The binder covers a surface of the bacterial ribosome hibernation promoting factor made of two helices, with a strand and loops along one edge. Acidic and basic side chains crowd this surface, with a few nonpolar ones among them.

Target sequence: MKVELTSRHYEVPDRVKKYVNDEVSKLEKIHSKIVNCKVILDKSKEGEMAEINLHVSQKDFVISETSDDIIKSIDLAVAKMERQLKRFKGKRYSNARAINSRENL

Starting antibody Fv, with its heavy-chain and light-chain variable domains: VH: EVQLVQSGAEVKKPGASVKVSCKASGYTRTDNYYHWVRQAPGQGLEWIGYILPPFDYTTYARKFQGRVTMTADTSTSTVYMELSSLRSEDTAVYYCARLKKASYDYLDYWGQGTLVTVSS VL: DVQVTQSPSSLSASVGDRVTITCRSSQSVRLRNGKDYLSWYLHKPGKAPQLLIYEASNRASGVPDRFSGSGSGTDFTLTISSLQPEDFATYYCQQYKKYPYTFGQGTKVEIK

The predicted pose of the binder on its target:
């Protein structure tokens, strides 16, 4: 998986860059066909935002979370993306099991 | 069940340092936010900062920057808060509290508190 | 910093009374997501603080329905509809929109 990190309105510390890479790499454990991942970090008067754009085979997932802390926002965005990927994978698995169940019943 | 157990009461002289521990028991994940909050006698609650293990990212209230250091030991599920250059106004009960990483709305578990007394 | 001010500082009440505590922040604690980043805590001497309300109006798990939170932006209220013996404590509002997190000075609820 190719990870691209960009930021707005501040320079991202190396510790935060490492954290982003470590956290988004967990998404590959859920779905093996992730092509690329773009992460956008922004600090503004309205809050600290983390956005994750995930390209998976034929589908794009976009999650954006804003909080009082960039690390918290990264955590929220990754957690929500994990749920989206699990739902997407589970839908494919459910369809395969439903077909098999009809054949065996 | 998660429980936060803090180290015992401390008596210190002005200018000294104190290091308070907070051990998580029943802990099934290493990555929760651990906040520190204190209450001086006759005063309200005051937020000090947090640490996010095992990454060990920290954020401190400006009032405490330069005097506070938070660390973690993931092998023992323990977080630490060290406060240096103690003054009498640092006499307080110090609490650790957890914010669950998967839920970022509130501090759901609190330690029992550690009384730190700073006296001549 | 976001300052948070409570009113009153103390009050005397009897069991069964309706109690209202207000909290005002020096700036809005509402983010673009529409949530108000304000919480309420109960604190008794010798005990750890207990979360009552988060996001201004959501009761924490296990908190009795006599506790309710309301308000938005800068003005918030904690209401105890019928005070119980275990409710005599000090109450704190806390903002968590912006670093550093700040607590109100507290409201002590005492037996009349």
């Amino acid at each position: 998986m190719k990870v691209e990190l960009t930021s707005r309105h501040y320079e991202v510390p190396d510790r935060v860059k490492k954290y982003v890479n470590d956290e988004v790499s967990k998404l590959e454990k859920i779905h093996s066909k992730i092509v690329n991942c773009k992460v956008i970090l922004d600090k503004s008067k309205e809050g600290e935002m983390a956005e994750i754009n995930l390209h998976v085979s034929q589908k794009d997932f976009v999650i954006s979370e804003t909080s009082d802390d960039i690390i918290k926002s990264i955590d929220l965005a990754v957690a929500k993306m994990e749920r989206q990927l699990k739902r997407f994978k589970g839908k494919r698995y459910s369809n395969a099991r439903a077909i098999n169940s009809r054949e065996n019943l | 069940e998660v429980q936060l157990v803090q180290s015992g009461a401390e008596v210190k002289k002005p200018g000294a340092s104190v290091k308070v521990s907070c051990k998580a028991s029943g802990y099934t994940r290493t990555d929760n936010y651990y906040h520190w909050v204190r209450q001086a006698p006759g005063q309200g609650l005051e937020w000090i900062g947090y640490i996010l293990p095992p990454f060990d990212y920290t954020t401190y209230a400006r009032k405490f920057q330069g005097r506070v250091t938070m660390t973690a030991d993931t092998s023992t599920s323990t977080v630490y808060m060290e406060l240096s250059s103690l003054r009498s106004e640092d006499t307080a009960v110090y609490y650790c509290a957890r914010l669950k990483k998967a839920s970022y709305d509130y501090l759901d578990y609190w330690g029992q508190g550690t009384l730190v007394t700073v006296s001549s | 910093d976001v300052q948070v001010t409570q009113s009153p500082s103390s009050l005397s009440a009897s069991v069964g009374d309706r109690v209202t505590i207000t909290c005002r922040s020096s700036q809005s604690v509402r983010l673009r997501n529409g949530k108000d980043y304000l919480s309420w805590y109960l604190h008794k001497p010798g005990k750890a603080p207990q979360l009552l309300i988060y996001e201004a109006s959501n009761r924490a798990s296990g908190v009795p329905d006599r506790f309710s939170g309301s308000g938005s932006g800068t003005d918030f209220t904690l209401t105890i509809s019928s005070l119980q013996p275990e409710d005599f404590a000090t109450y704190y509002c806390q903002q968590y929109k912006k670093y550093p997190y700040t607590f109100g000075q507290g409201t002590k609820v005492e037996i009349k």

Numbering runs sequentially along each chain and follows no antibody convention. All structures and binding outcomes here are predicted by computation, and none is measured. Each round makes a replacement in the template, the best design so far, and only a replacement that ranks higher is carried forward.

The first round is light-chain Y96D, in CDR-L3, where the tyrosine has no consistent contact with the target. The variant ranks lower, and the model cannot place it reliably. No lost contact explains this, though a new negative charge may be unwelcome in a loop lying near the target's Asp68.

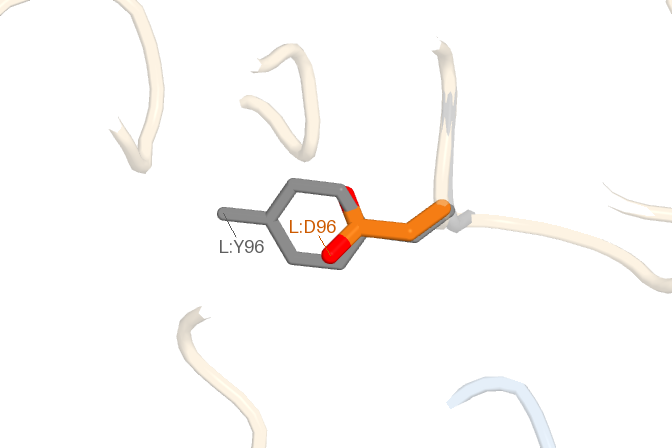
Light-chain Y96D is laid onto the template's pose, old side chain gray and new orange, with no target residue (blue elsewhere) near enough to draw. Each close-up shows one of several predicted models, with close polar atoms joined by dashes; the discussion ignores those that don't recur across predictions.

Heavy-chain L52S replaces a CDR-H2 leucine that rests against the target's Tyr19. The result is a poorer predicted binder, with no dependable pose. Small, polar serine probably cannot supply the nonpolar cover that leucine gives the aromatic ring.

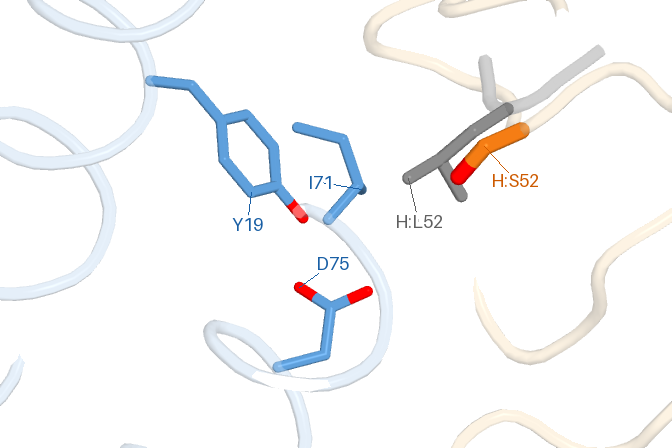
Heavy-chain L52S is shown with target Tyr19, Ile71 and Asp75.

In CDR-L3, light-chain K97R changes a lysine that only grazes the target's Asp68. The ranking is essentially unchanged. Arginine brushes target Asp68 and Lys45, while heavy-chain Phe55 picks up target Lys18. With the charge preserved and the contact so light, the two side chains seem interchangeable.

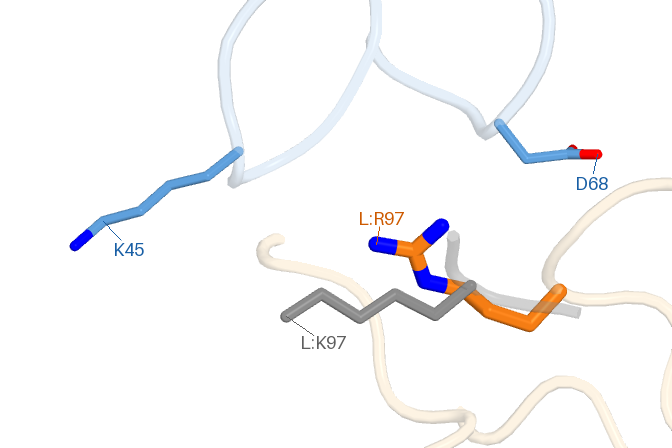
Light-chain K97R appears beside target Lys45 and Asp68.

Heavy-chain Y33R alters the CDR-H1 tyrosine that hydrogen-bonds to the target's Asp75. By the model, this variant is less likely to bind. Arginine forms a salt bridge with Asp75 and meets target Ile71, but the pose shifts. Although CDR-H2 gains some packing, heavy-chain Lys101 loses its hydrogen bond to target Tyr19 and its salt bridge to target Glu23. An attractive local pairing apparently costs more elsewhere than it earns.

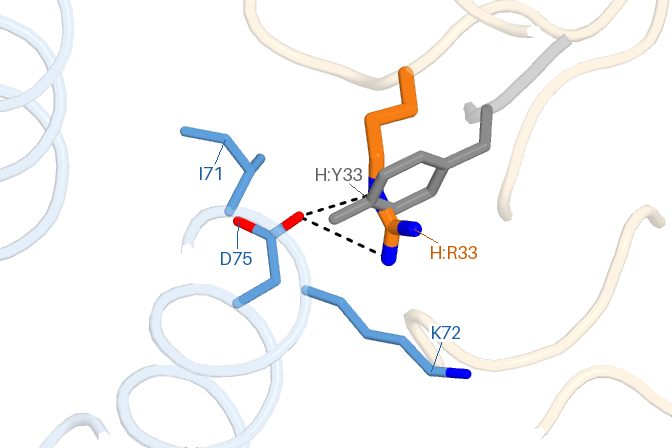
Heavy-chain Y33R is drawn with target Ile71, Lys72 and Asp75.

Heavy-chain Y50D replaces a CDR-H2 tyrosine in marginal contact with the target's Asp69. The design ranks far lower, and its placement becomes uncertain. Repulsion between the two aspartates is a plausible cause, and losing the ring may also unsettle neighbouring binder side chains.

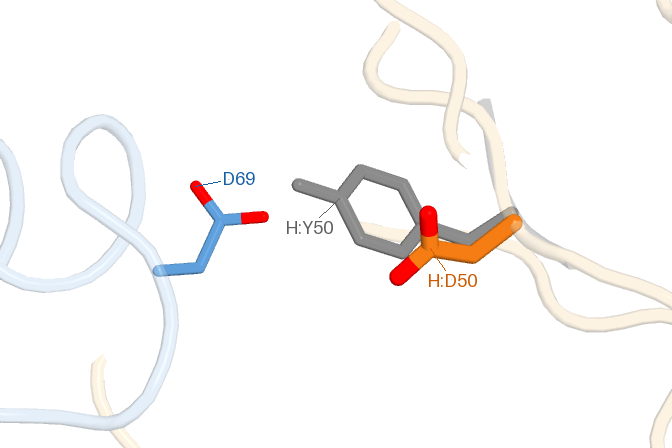
Heavy-chain Y50D is laid onto the template's pose, near target Asp69.

Also in CDR-H2, heavy-chain F55I changes a ring that lies against target Arg15, Tyr19 and Ile71. Predicted binding stays about level. Isoleucine keeps only Tyr19, and heavy-chain Tyr104 loses some packing. Meanwhile heavy-chain Tyr33 reaches target Ile71 and heavy-chain Asp105 forms a salt bridge with target Lys72, so gains may offset losses.

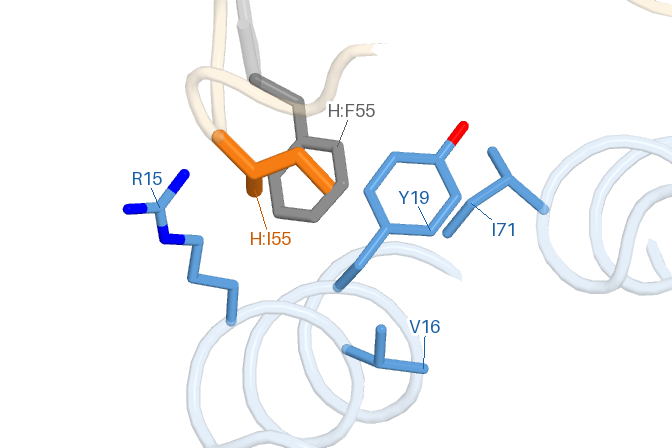
Heavy-chain F55I is shown among target Arg15, Val16, Tyr19 and Ile71.

Light-chain R32K exchanges a CDR-L1 arginine that just reaches the target's Glu46. The variant ranks about the same. Lysine settles against target Thr66 instead, which suggests that the faint contact with the glutamate contributes little.

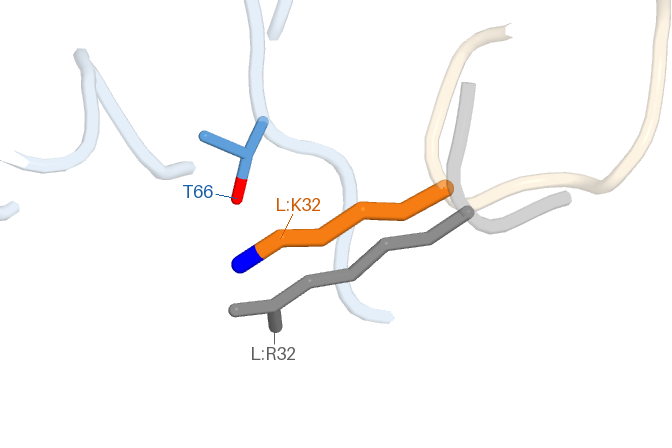
Light-chain R32K appears with target Thr66, the template laid onto the new pose.

Light-chain Y96N returns to the CDR-L3 tyrosine that lacks a regular target partner. The model finds this design about as likely to bind as the template. The asparagine's backbone hydrogen-bonds to target Lys72, and heavy-chain Phe55 trades target Arg15 for Lys18 and Asp22. Since asparagine resembles a neutral aspartate, the comparison points to charge as the trouble with Y96D.

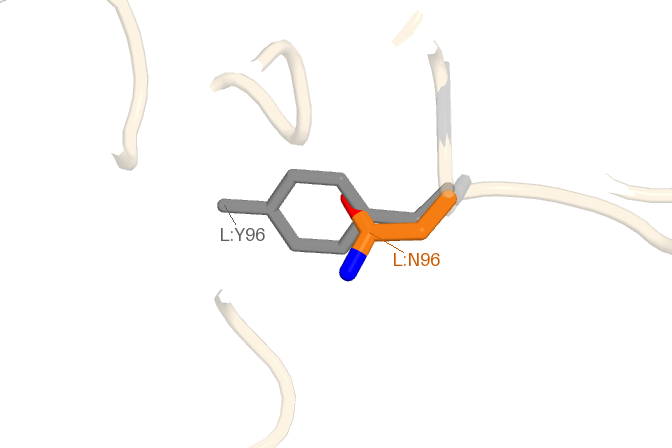
Light-chain Y96N is shown with the template laid onto the new pose and no target residue in drawing range.

In CDR-H3, heavy-chain Y104H replaces a tyrosine nestled against target Lys72, Asp75 and Leu76. This is a far better predicted binder, and it becomes the template. Histidine retains that packing and adds a hydrogen bond to Asp75. Its compact ring probably puts a donor nitrogen where the carboxylate can use it, whereas tyrosine carries its donor at the tip of a longer side chain.

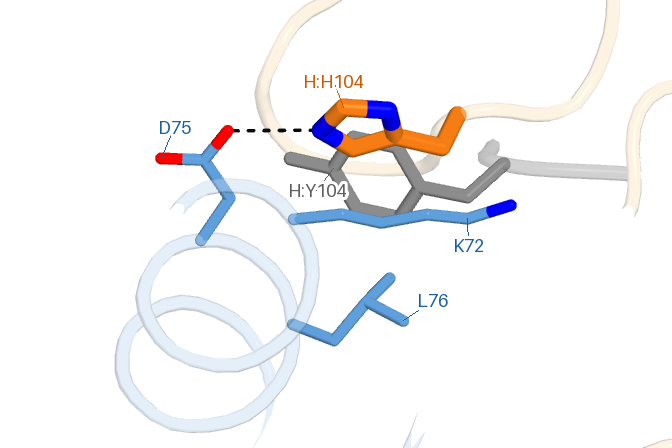
Heavy-chain Y104H is drawn against target Lys72, Asp75 and Leu76.

Heavy-chain D31Q changes a CDR-H1 aspartate that forms a salt bridge with target Lys26 but also sits near the like-charged Glu23. The ranking hardly moves. Glutamine hydrogen-bonds to Lys26, and in a shifted pose heavy-chain Lys101 pairs with target Asp75, while heavy-chain Phe55 loses a backbone hydrogen bond to target Arg15. Removing the charge likely removes an attraction and a repulsion together.

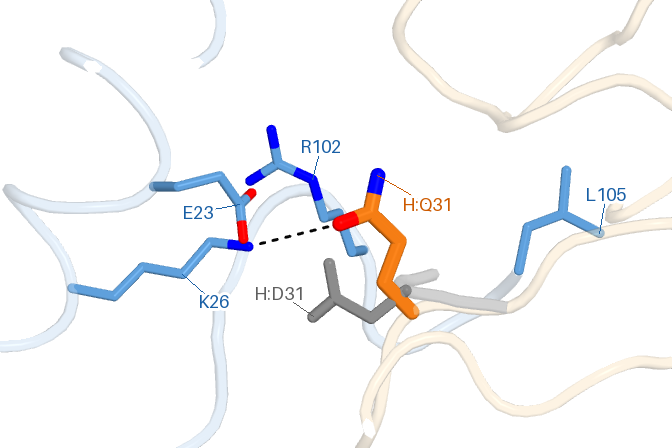
Heavy-chain D31Q appears with target Glu23, Lys26, Arg102 and Leu105, the template laid onto the new pose.

Heavy-chain H104F replaces the histidine that contacts target Lys72 and Leu76 and hydrogen-bonds to Asp75. The variant is expected to be a weaker binder. Phenylalanine touches the same residues without the hydrogen bond, and light-chain Tyr37 loses contact with target Lys72. As with tyrosine, a ring that only packs seems to offer less than one that also bonds.

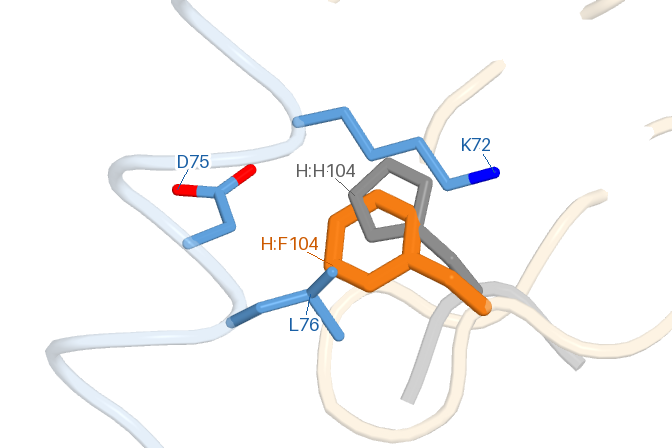
Heavy-chain H104F is shown with target Lys72, Asp75 and Leu76.

Light-chain Y99S shortens a CDR-L3 residue that leans on the target's Asp69. The design ranks higher and is the new template. Serine makes no lasting target contact, so the contacts do not explain the gain. A bulky ring may simply fit awkwardly beside this acidic loop.

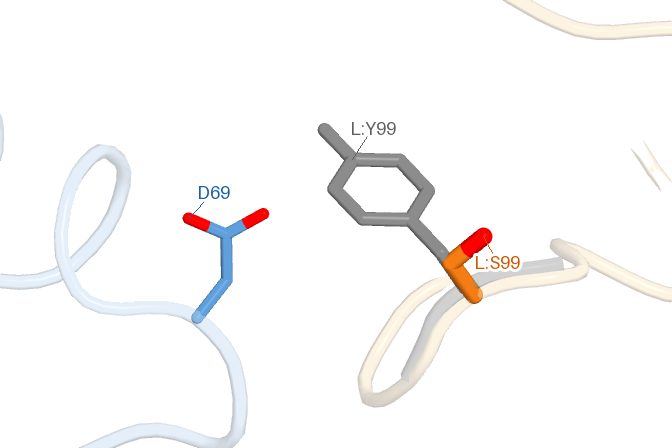
Light-chain Y99S is drawn next to target Asp69.

Heavy-chain H104S again changes the histidine, still set against target Lys72 and Leu76 and bonded to Asp75. Binding is less likely, by the model. Serine holds none of these contacts. Light-chain Lys97 also loses a salt bridge to target Asp68, and light-chain Lys35 approaches the like-charged target Arg83. Serine can donate a hydrogen bond but is presumably too short, so this position appears to need reach as well as polarity.

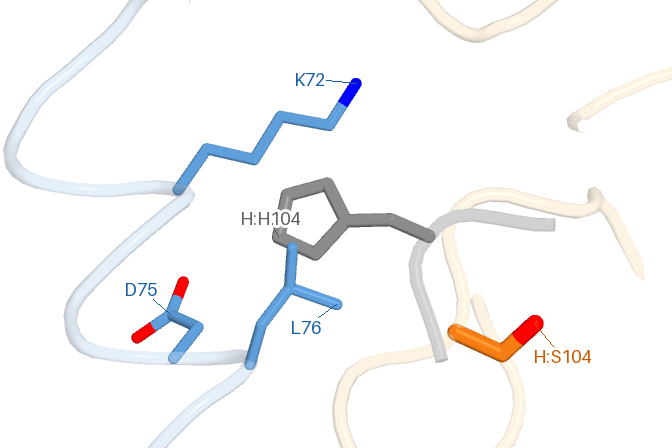
Heavy-chain H104S appears alongside target Lys72, Asp75 and Leu76.

Light-chain Y96L revisits a tyrosine whose backbone, in this template, hydrogen-bonds to target Lys72. The variant is expected to be a stronger binder and takes over as the template. Leucine keeps that bond, while light-chain Ser99 gains a backbone hydrogen bond to target Asp68 and light-chain Tyr101 bonds to Lys72. Against this, light-chain Tyr37 leaves Lys72, light-chain Lys97 loses its salt bridge, and light-chain Lys35 nears target Arg83. The benefit is probably indirect, with an uncharged, nonpolar side chain helping CDR-L3 settle.

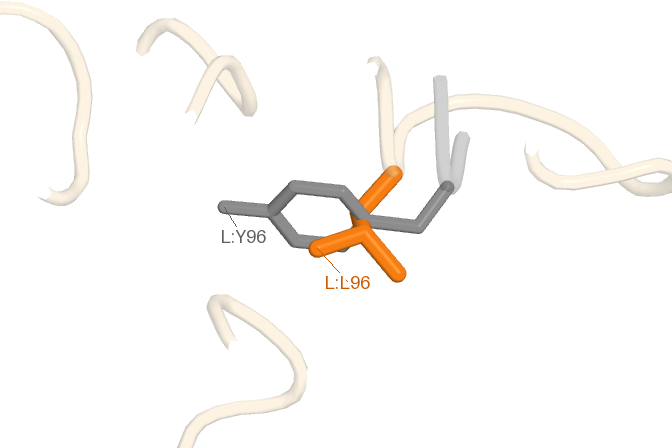
Light-chain Y96L is shown with no target residue close enough to draw.

Heavy-chain Y33F removes the hydroxyl from the tyrosine that touches and hydrogen-bonds to target Asp75. A poorer predicted binder results. Phenylalanine only skims target Ile71 and Asp75, and light-chain Tyr101 switches its hydrogen bond from target Lys72 to Asp68. Together with Y33R, this suggests that the site prefers a neutral donor held on a ring.

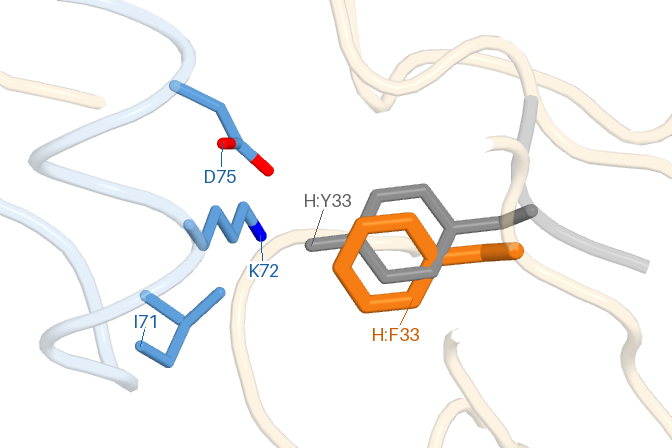
Heavy-chain Y33F is drawn with target Ile71, Lys72 and Asp75.

Light-chain R32Y changes the CDR-L1 arginine, which now lies against target Thr66. The variant ranks about level with the template. Tyrosine keeps that contact, touches target Glu46 and hydrogen-bonds to its backbone. Arginine, lysine and tyrosine all serve similarly here, perhaps because contacts at the rim compete with water.

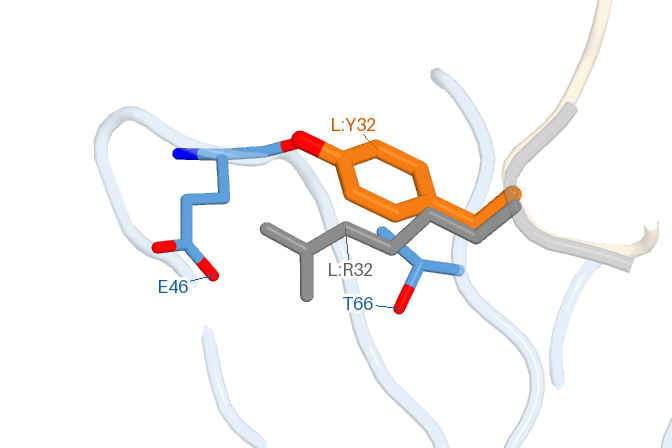
Light-chain R32Y appears with target Glu46 and Thr66.

The best design overall combines heavy-chain Y104H with light-chain Y96L+Y99S. It ranks far higher than the start, and its interface is modelled with confidence.

Its sequence: VH: EVQLVQSGAEVKKPGASVKVSCKASGYTRTDNYYHWVRQAPGQGLEWIGYILPPFDYTTYARKFQGRVTMTADTSTSTVYMELSSLRSEDTAVYYCARLKKASHDYLDYWGQGTLVTVSS VL: DVQVTQSPSSLSASVGDRVTITCRSSQSVRLRNGKDYLSWYLHKPGKAPQLLIYEASNRASGVPDRFSGSGSGTDFTLTISSLQPEDFATYYCQQLKKSPYTFGQGTKVEIK

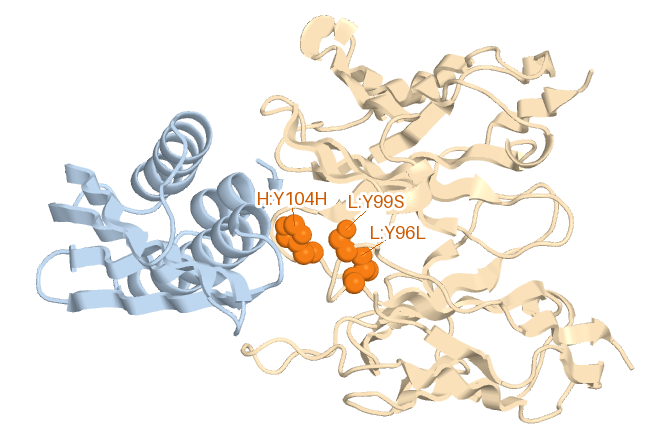
The whole complex shows the target in pale blue and the binder in pale orange, with side chains that differ from the start as orange spheres.

The predictions favor a binder that engages the target's Asp75 with well-placed hydrogen-bond donors: histidine at heavy-chain 104, which also fits against target Lys72 and Leu76, and tyrosine at heavy-chain 33. Around target Tyr19 they favor nonpolar cover, from leucine at heavy-chain 52 and either phenylalanine or isoleucine at heavy-chain 55. Heavy-chain Lys101 links target Tyr19 and Glu23, and heavy-chain Tyr57 spans target Asp69 and Ile71, though neither is tested directly.

In CDR-L3, the model prefers leucine at light-chain 96 and serine at light-chain 99, with the loop meeting target Asp68 and Lys72 largely through backbone hydrogen bonds. Heavy-chain 31 and light-chain 32 and 97 tolerate the replacements tried. The predictions argue against aspartate at heavy-chain 50 or light-chain 96, in loops that face the target's acidic Asp68 and Asp69. They also disfavor shrinking heavy-chain 52 or 104 to serine, giving up either hydrogen bond to Asp75, and adding a salt bridge that displaces the rest of the interface.